Client: Which surface of the target does this antibody cover?

Consultant: The target is an ASCH domain-containing protein from the Parcubacteria group. The Fv covers a helix near its N-terminus and the loop that follows, reaching neighbouring loops on either side. Structures and binding changes alike come from computation, not laboratory measurement.

Client: Here is the target: MKTLKFKDFKARWILEGVKTATMRLFDDKDLKDGDELELVNSDSGEAFSKAVITEVVYKKLGEIDDIDLDGHEKWDSKDEMLQSLKKYYGDKVNLDTMVKVVKFKLINEQD

And the starting Fv: VH: QVQLVQSGAEVKKPGASVKVSCKAFGYTITDYGMHWVRQAPGQGLEWVGWISAGLNITNYAQKFQGRVTMTRDTSISTAYMELSRLRSDDTAVYYCARLDKDTREIAIWGQGTMVTVSS VL: DIQMTQSPSSVSASVGDRVTIACRASESVDDLLNWYQQRPGKAPQLLIYAASSLLSGVPSRFSGSGSGTDFTLTINSLQPEDFATYYCQQSYGLPFTFGGGTKLEIK

Co-folded model of the target and the binder:
């Protein structure tokens, strides 16, 4: 039902088993534990998997820790994280910005 | 500790097939994808293809399309690469390799399997 | 396919020298550029990922730089154990592709 889009290389990380979380800023989707997702490759436009949300962490960017980022790409410092997110979301991002970390597990169609 | 252990060297005639195995230790084989990379004697590295974690999605380099099949037997924690219609320029060391969770790059390699194709 | 052009194909240098190896992608790979070291008879070993991040345990004399299409690997104080072949590799898209390799010969 709900859709999340990923660049091709991130879609591959998910299919490789090395990415099980995504971070979203300024996201108005009502993402909840137990929601089913359709995962879409944003470069091809094709759905590549289905998933179920296992956890949603919602807190200030400055309060995100390594446990919160389990399954997500990590940064060496909060300053590096902030600069990276500003590059993607713009200069309005700061350590008081609320973020969602959405953790998910792929649904195996064969099961 | 994560380890990949490959089957032994093979000598084949042109036109035959070879099936190289890669046994996984220290993790559940369906939790991660598996890459295959080859290296002809004295030459560079060449990506052959990949099978995804859990879903058996495959992607093969164009030059191998139609000749290579990548599979997995989860009951014995083993991935396979089968290459058919062998020719002398398929002579190479074949590596299985896995992404590292932290870097998300290929960092865990099997020891390699030499496949020699000669008439 | 993204072509990786690596230069030089070989280099001869002395212990203590600074060596640079160049890698160019035919289209942008962002920072998804890796460097591998391969000793004779061994599997490749990851040195640098994400263009400039050193893998844990890799000596600090190794460094990587660049983004987009142009990348370099630098060894600042060459040691005898650095005698090996070096490969760049892009992981931006499938098929993964490698540079042709740079054989580093000591002396």
């Amino acid at each position: 039902m709900k859709t999340l889009k990923f660049k091709d290389f991130k879609a591959r990380w998910i299919l490789e088993g090395v990415k099980t979380a995504t971070m979203r800023l300024f996201d108005d989707k009502d993402l909840k534990d137990g929601d089913e997702l359709e995962l879409v490759n944003s470069d091809s436009g094709e759905a590549f998997s289905k998933a179920v949300i296992t956890e949603v962490v919602y807190k200030k960017l400055g309060e995100i820790d390594d446990i919160d980022l389990d399954g997500h790409e990590k940064w060496d410092s909060k300053d590096e994280m902030l600069q990276s997110l500003k590059k993607y979301y713009g200069d309005k991002v700061n350590l008081d910005t609320m973020v969602k970390v959405v953790k998910f597990k792929l649904i195996n169609e064969q099961d | 500790q994560v380890q990949l252990v490959q089957s032994g060297a093979e000598v084949k005639k042109p036109g035959a097939s070879v099936k190289v195995s890669c046994k996984a230790f220290g993790y559940t084989i369906t939790d991660y994808g598996m890459h295959w990379v080859r290296q002809a004697p004295g030459q560079g590295l060449e990506w052959v293809g990949w099978i995804s974690a859990g879903l058996n999605i495959t992607n093969y380099a164009q030059k191998f399309q139609g000749r290579v099949t990548m599979t997995r037997d989860t009951s014995i924690s083993t991935a396979y690469m089968e290459l058919s219609r062998l020719r002398s320029d398929d002579t190479a060391v074949y590596y299985c390799a896995r992404l590292d969770k932290d870097t998300r790059e290929i960092a865990i390699w099997g020891q390699g399997t030499m496949v020699t194709v000669s008439s | 396919d993204i072509q990786m052009t690596q230069s030089p194909s070989s280099v001869s240098a002395s212990v203590g020298d600074r060596v640079t190896i160049a890698c160019r992608a035919s289209e942008s790979v962002d920072d998804l550029l890796n460097w591998y070291q391969q000793r004779p008879g061994k599997a490749p070993q990851l040195l640098i990922y994400a263009a400039s991040s050193l893998l844990s345990g890799v000596p600090s004399r190794f460094s990587g730089s660049g983004s987009g299409t142009d990348f370099t690997l630098t060894i600042n104080s060459l040691q005898p154990e650095d005698f090996a072949t070096y490969y760049c590799q892009q992981s931006y898209g499938l098929p993964f592709t490698f540079g042709g390799g740079t054989k580093l010969e000591i002396k």

Consultant: I label the antibody's heavy and light chains HC and LC, with sequential numbering along each. Target Glu16 hydrogen-bonds to HC Gly33, His35 and Trp50. HC CDR2 covers target Leu15, HC CDR3 meets target Trp13 and Val18, and the LC holds target Phe9 and Arg12.

Client: Should HC A53P with HC G54L go into affinity maturation?

Consultant: No; the pair is predicted to undermine binding. HC Ala53 makes a backbone hydrogen bond with target Leu15. Proline rests against target Leu15 and Glu16 but has no amide hydrogen, which probably explains why that bond disappears. HC Ser52 also loses target Leu15, while HC Leu54, like the glycine, only grazes target Asn108.

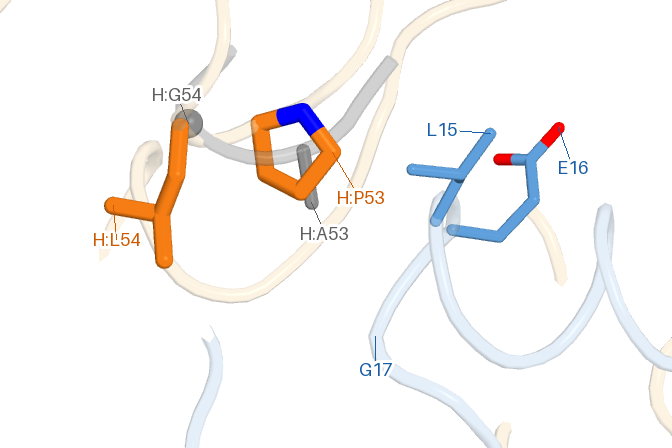
HC A53P and G54L beside target Leu15, Glu16 and Gly17, with old side chains gray, new ones orange and target residues blue. The close-ups each come from a single predicted structure, whose polar contacts are dashed; the discussion ignores those that don't recur across predictions.

Client: Is binding gained or reduced with HC A53P and HC T103R?

Consultant: Reduced, in the prediction. Proline again forfeits the backbone bond, and HC position 103 has no lasting contact before or after. HC Arg104 gains a hydrogen bond to the backbone of target Gly71, but losses include the salt bridge from HC Lys101 to target Asp70. Proline is the common suspect, though not isolated.

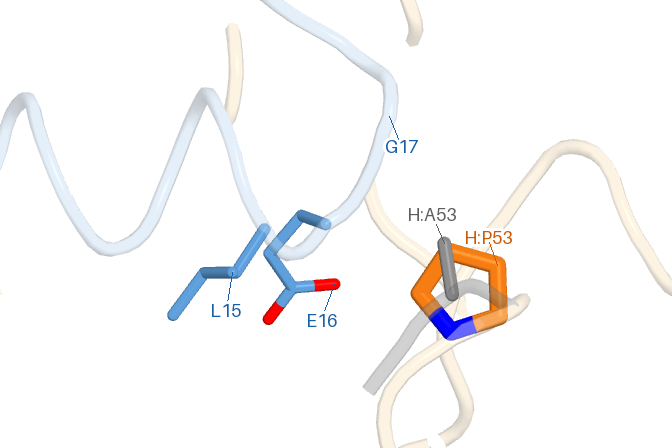
HC A53P with target Leu15, Glu16 and Gly17.

Client: Does HC L99I with LC L32I leave binding unchanged?

Consultant: No, predicted binding goes down. HC Ile99 still touches target Glu16 and Val18, and LC Ile32 still touches target Phe9. However, HC Tyr32 leaves target Gly17, and LC Tyr92 loses its backbone bond to target Arg12. Branching nearer the backbone may nudge these neighbours.

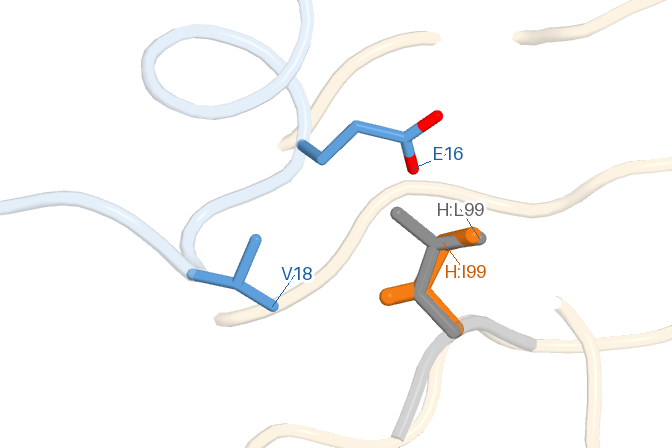
HC L99I with target Glu16 and Val18.

Client: Could HC G33A with LC L94E weaken the interaction?

Consultant: Yes, it is expected to weaken it greatly. HC Ala33 keeps the backbone bond to target Glu16 and now presses against that residue, while HC His35 stops doing so. LC Glu94 still lies against target Arg12 but brings negative charge near Glu16. Crowding, repulsion or both could be responsible.

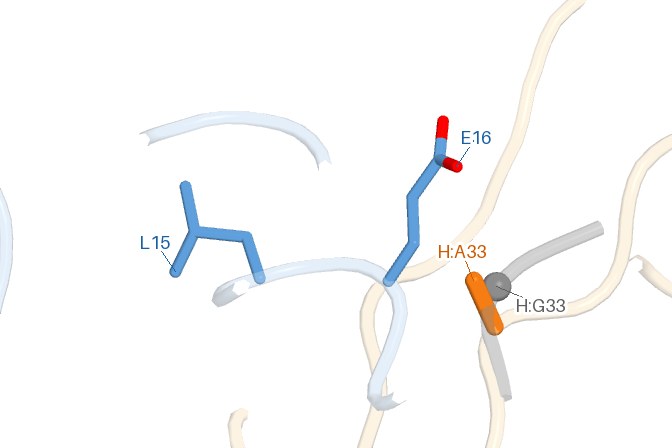
HC G33A with target Leu15 and Glu16.

Client: Does HC L55T with LC L94W hurt binding?

Consultant: No, computed binding is essentially unchanged. HC position 55 trades target Asn108 for Leu106, and LC Trp94 leans on target Arg12 as leucine does. Both sites seem to allow a different size, but the starting Fv remains the best design so far.

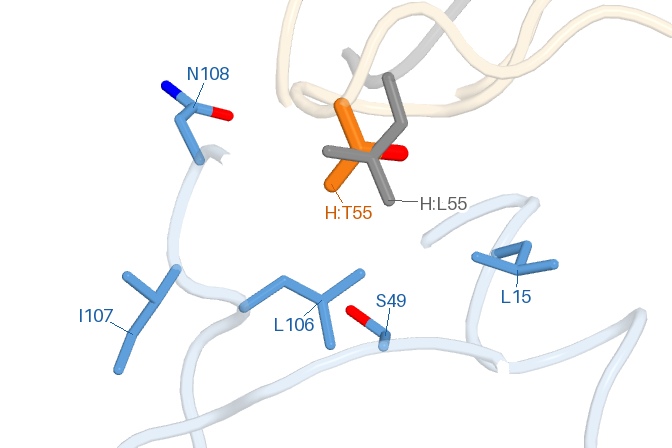
HC L55T with target Leu15, Leu106 and Asn108.

Client: Should HC Y32D with HC R104N go into affinity maturation?

Consultant: Optional; predicted binding seems unaffected, and the variant is not kept. HC Asp32 only brushes target Gly17 and Val18, where tyrosine sits snugly. HC Asn104 gives up arginine's contacts with target Val18 and Glu73, and the salt bridge to target Asp70 goes. It stays against target Trp13 and adds a backbone hydrogen bond there, which may compensate.

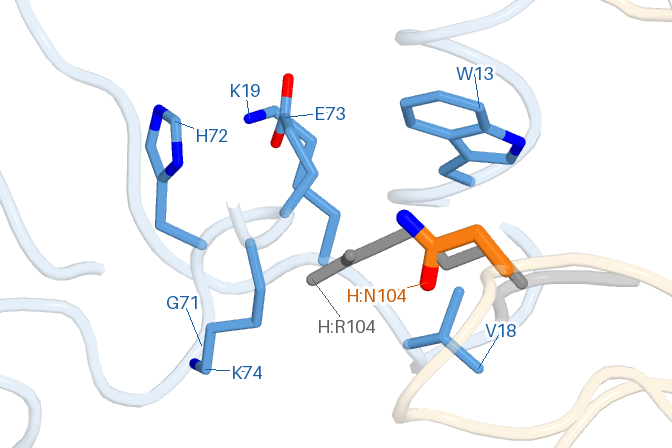
HC R104N with target Trp13, Val18 and Glu73.

Client: Is binding gained or reduced with HC S52E and LC Y92F?

Consultant: Reduced, as modelled. HC Glu52 still meets target Leu15, but HC Ile57 no longer does. LC Phe92 keeps the backbone bond to target Arg12 and loses contact with target Phe9. A longer, charged side chain may sit poorly beside hydrophobic Leu15, though either substitution could contribute.

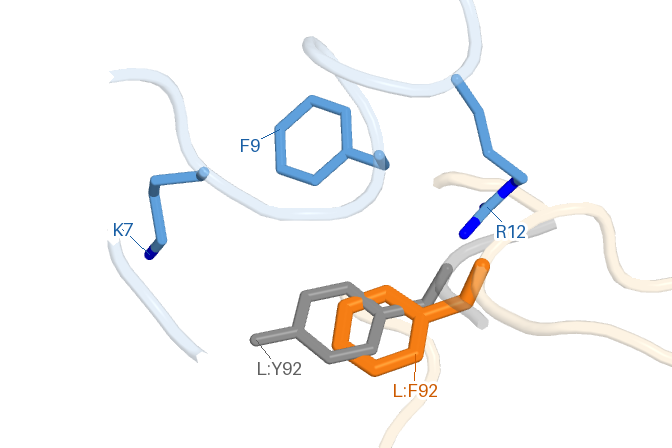
LC Y92F with target Lys7, Phe9 and Arg12.

Client: Does HC D31Y with HC R104V leave binding unchanged?

Consultant: No, binding is predicted to fall. HC position 31 only skims target Glu16 and Gly17 with either residue. HC Val104 retains target Trp13 and Val18 but not Glu73. Valine may simply lack reach, and unlike asparagine it adds no hydrogen bond.

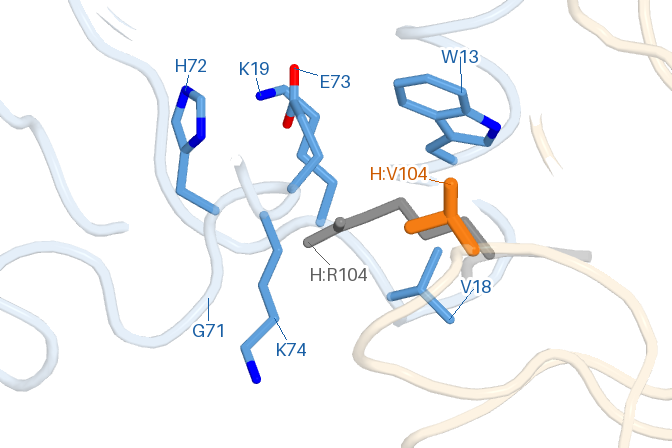
HC R104V with target Trp13, Val18 and Glu73.

Client: Could HC Y32F with HC R104D weaken the interaction?

Consultant: Yes, the predicted weakening is large. No reliable bound arrangement emerges, so the new contacts are unknown. HC Phe32 merely drops a hydroxyl, whereas HC Asp104 shortens the side chain and reverses its charge near target Glu73. Repulsion is a plausible guess.

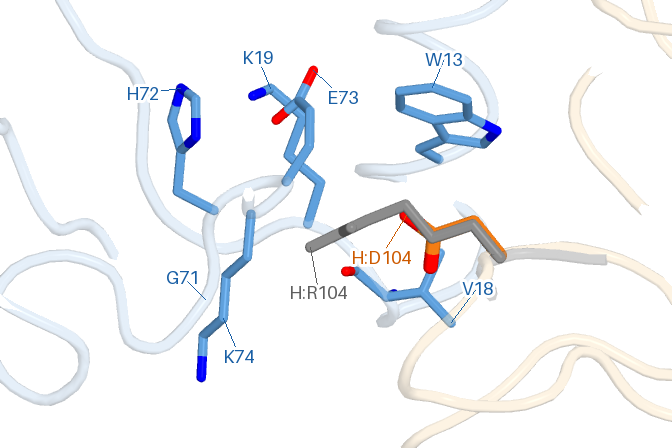
HC R104D laid onto the earlier design's pose, with target Trp13, Val18 and Glu73.

Client: Does HC Y32K with HC H35Y hurt binding?

Consultant: Yes, it hurts predicted binding. HC Lys32 keeps target Val18 but loses Gly17. HC Tyr35 touches and hydrogen-bonds to target Glu16, as histidine does. The larger ring may fit less comfortably, but the contacts explain little.

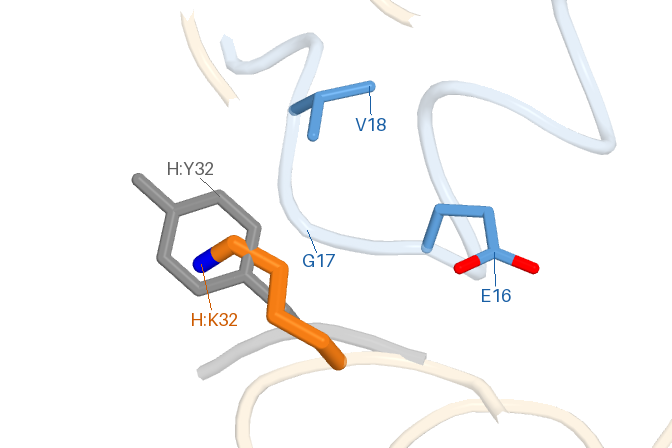
HC Y32K with target Glu16, Gly17 and Val18.

Client: Should HC G33Y with HC K101Y go into affinity maturation?

Consultant: No; it is expected to undermine binding severely, and the complex cannot be placed with confidence. HC Tyr101 cannot make lysine's salt bridge to target Asp70. Since another variant sheds that bridge harmlessly, I suspect the bulk at HC position 33, where glycine's backbone meets target Glu16.

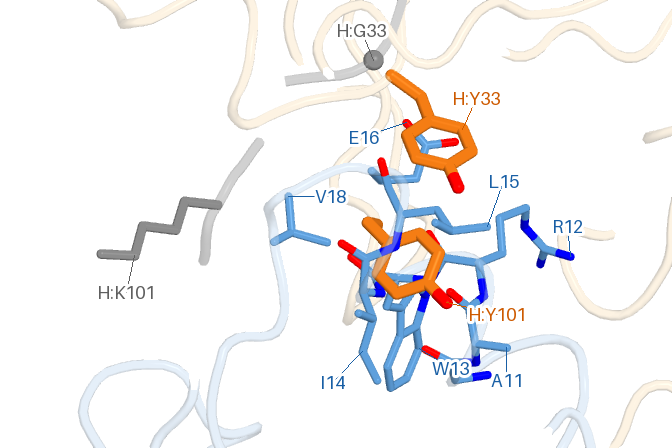
HC K101Y and G33Y laid onto the earlier design's pose, with target Trp13, Leu15, Glu16 and Val18.

Client: Is binding gained or reduced with HC G33H and HC A53W?

Consultant: Sharply reduced, by prediction, again without a trustworthy pose. The small original residues bond backbone to backbone with target Glu16 and Leu15, respectively. Large rings probably prevent that close approach.

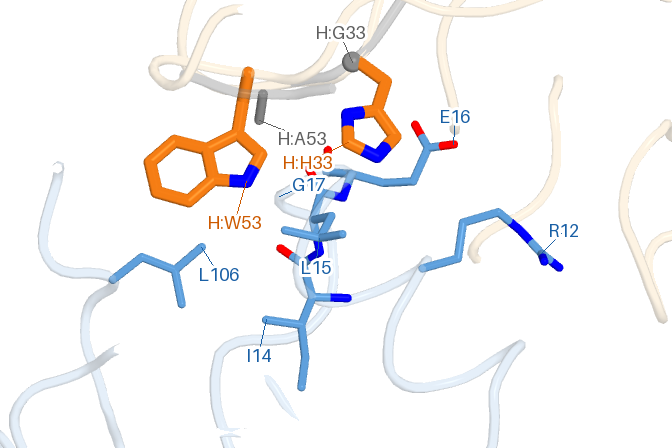
HC A53W and G33H laid onto the earlier design's pose, with target Leu15, Glu16 and Gly17.

Client: Does HC R104K with LC Y92F leave binding unchanged?

Consultant: No, predicted binding goes up, making this the best design so far. HC Lys104 keeps target Trp13, Val18 and Glu73, adding hydrogen bonds from its own backbone to Trp13 and to the backbone of Val18. LC Phe92 preserves tyrosine's contacts, and LC Leu32 gains target Trp13. The new bonds suggest lysine helps, but its effect is not isolated.

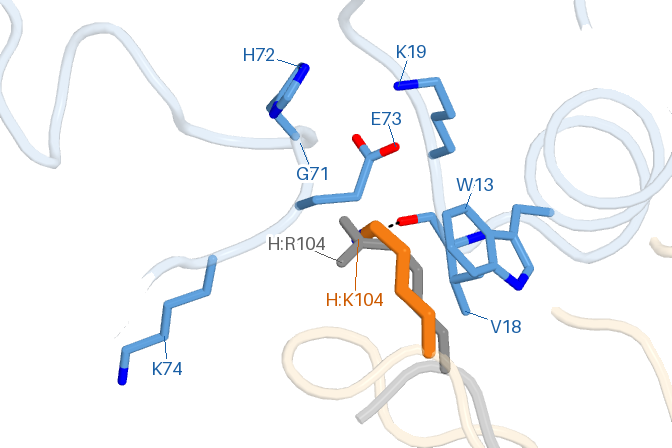
HC R104K with target Trp13, Val18 and Glu73.

Client: Could adding HC G54L and HC T103R weaken the interaction?

Consultant: Unlikely; they are predicted to strengthen it, and both join the best design so far. Neither position touches the target consistently, before or after, so contacts do not explain the gain. Each appears earlier beside HC A53P, which deepens suspicion of that proline.

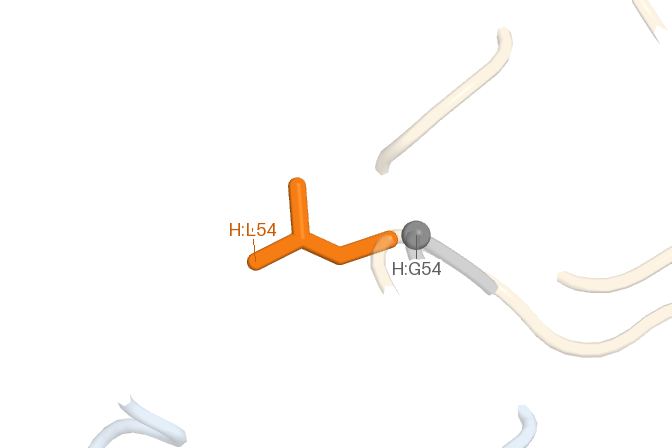
HC G54L, with no target residue near enough to draw.

Client: Does adding HC K104F and LC G93I hurt binding?

Consultant: No, it helps in the prediction, and both are kept. HC Phe104 loses lysine's hydrogen bonds but retains target Trp13, Val18, Lys19 and Glu73 and adds His72. LC Ile93 only grazes target Asp8 and Arg12, little more than glycine does, and the salt bridge to target Asp70 disappears. Broad aromatic packing may outweigh the polar losses.

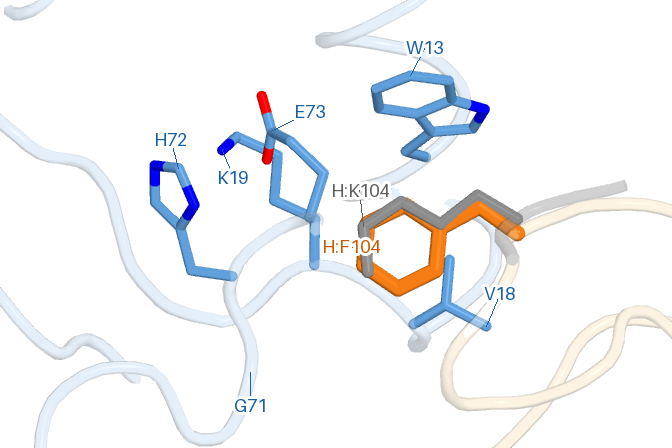
HC K104F with target Trp13, Val18, Lys19, His72 and Glu73.

Client: Which design comes out best overall?

Consultant: That one, with HC G54L, T103R and R104F plus LC Y92F and G93I relative to the start. Its predicted binding is far better, and its interface is confidently modelled. Here HC Leu54 reaches target Asn108, and HC Asp102 forms a salt bridge with target Lys74.

Its sequence is: VH: QVQLVQSGAEVKKPGASVKVSCKAFGYTITDYGMHWVRQAPGQGLEWVGWISALLNITNYAQKFQGRVTMTRDTSISTAYMELSRLRSDDTAVYYCARLDKDRFEIAIWGQGTMVTVSS VL: DIQMTQSPSSVSASVGDRVTIACRASESVDDLLNWYQQRPGKAPQLLIYAASSLLSGVPSRFSGSGSGTDFTLTINSLQPEDFATYYCQQSFILPFTFGGGTKLEIK

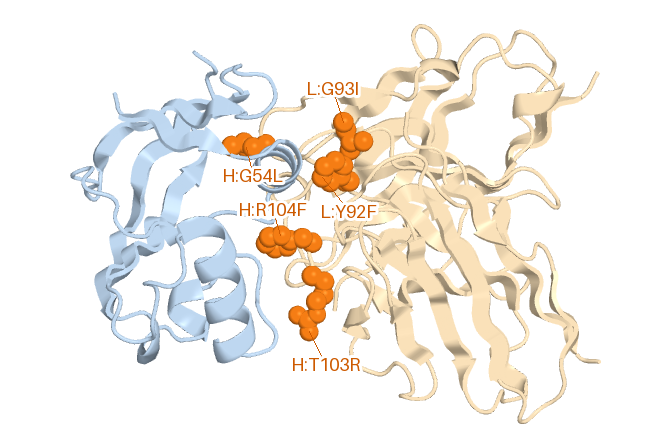
The whole final complex, with the target pale blue, the binder pale orange and side chains that differ from the start as orange spheres.

Client: What does this target want from a binder?

Consultant: The predictions favor small HC Gly33 and Ala53 bonding to the backbone of target Glu16 and Leu15, supported by hydrogen-bonding HC His35 and hydrophobic HC Trp50, Ile57 and Leu99. At HC position 104 they favor broad coverage around target Trp13 and Val18, with lysine or phenylalanine. Nonpolar LC residues 32, 92, 94 and 96 cover target Phe9 and Arg12, and HC Leu54 with Arg103 helps as a pair.

Paired substitutions make individual blame tentative, but the predictions discourage bulk at HC 33, proline or large rings at HC 53, and acidic side chains at HC 52, HC 104 and LC 94.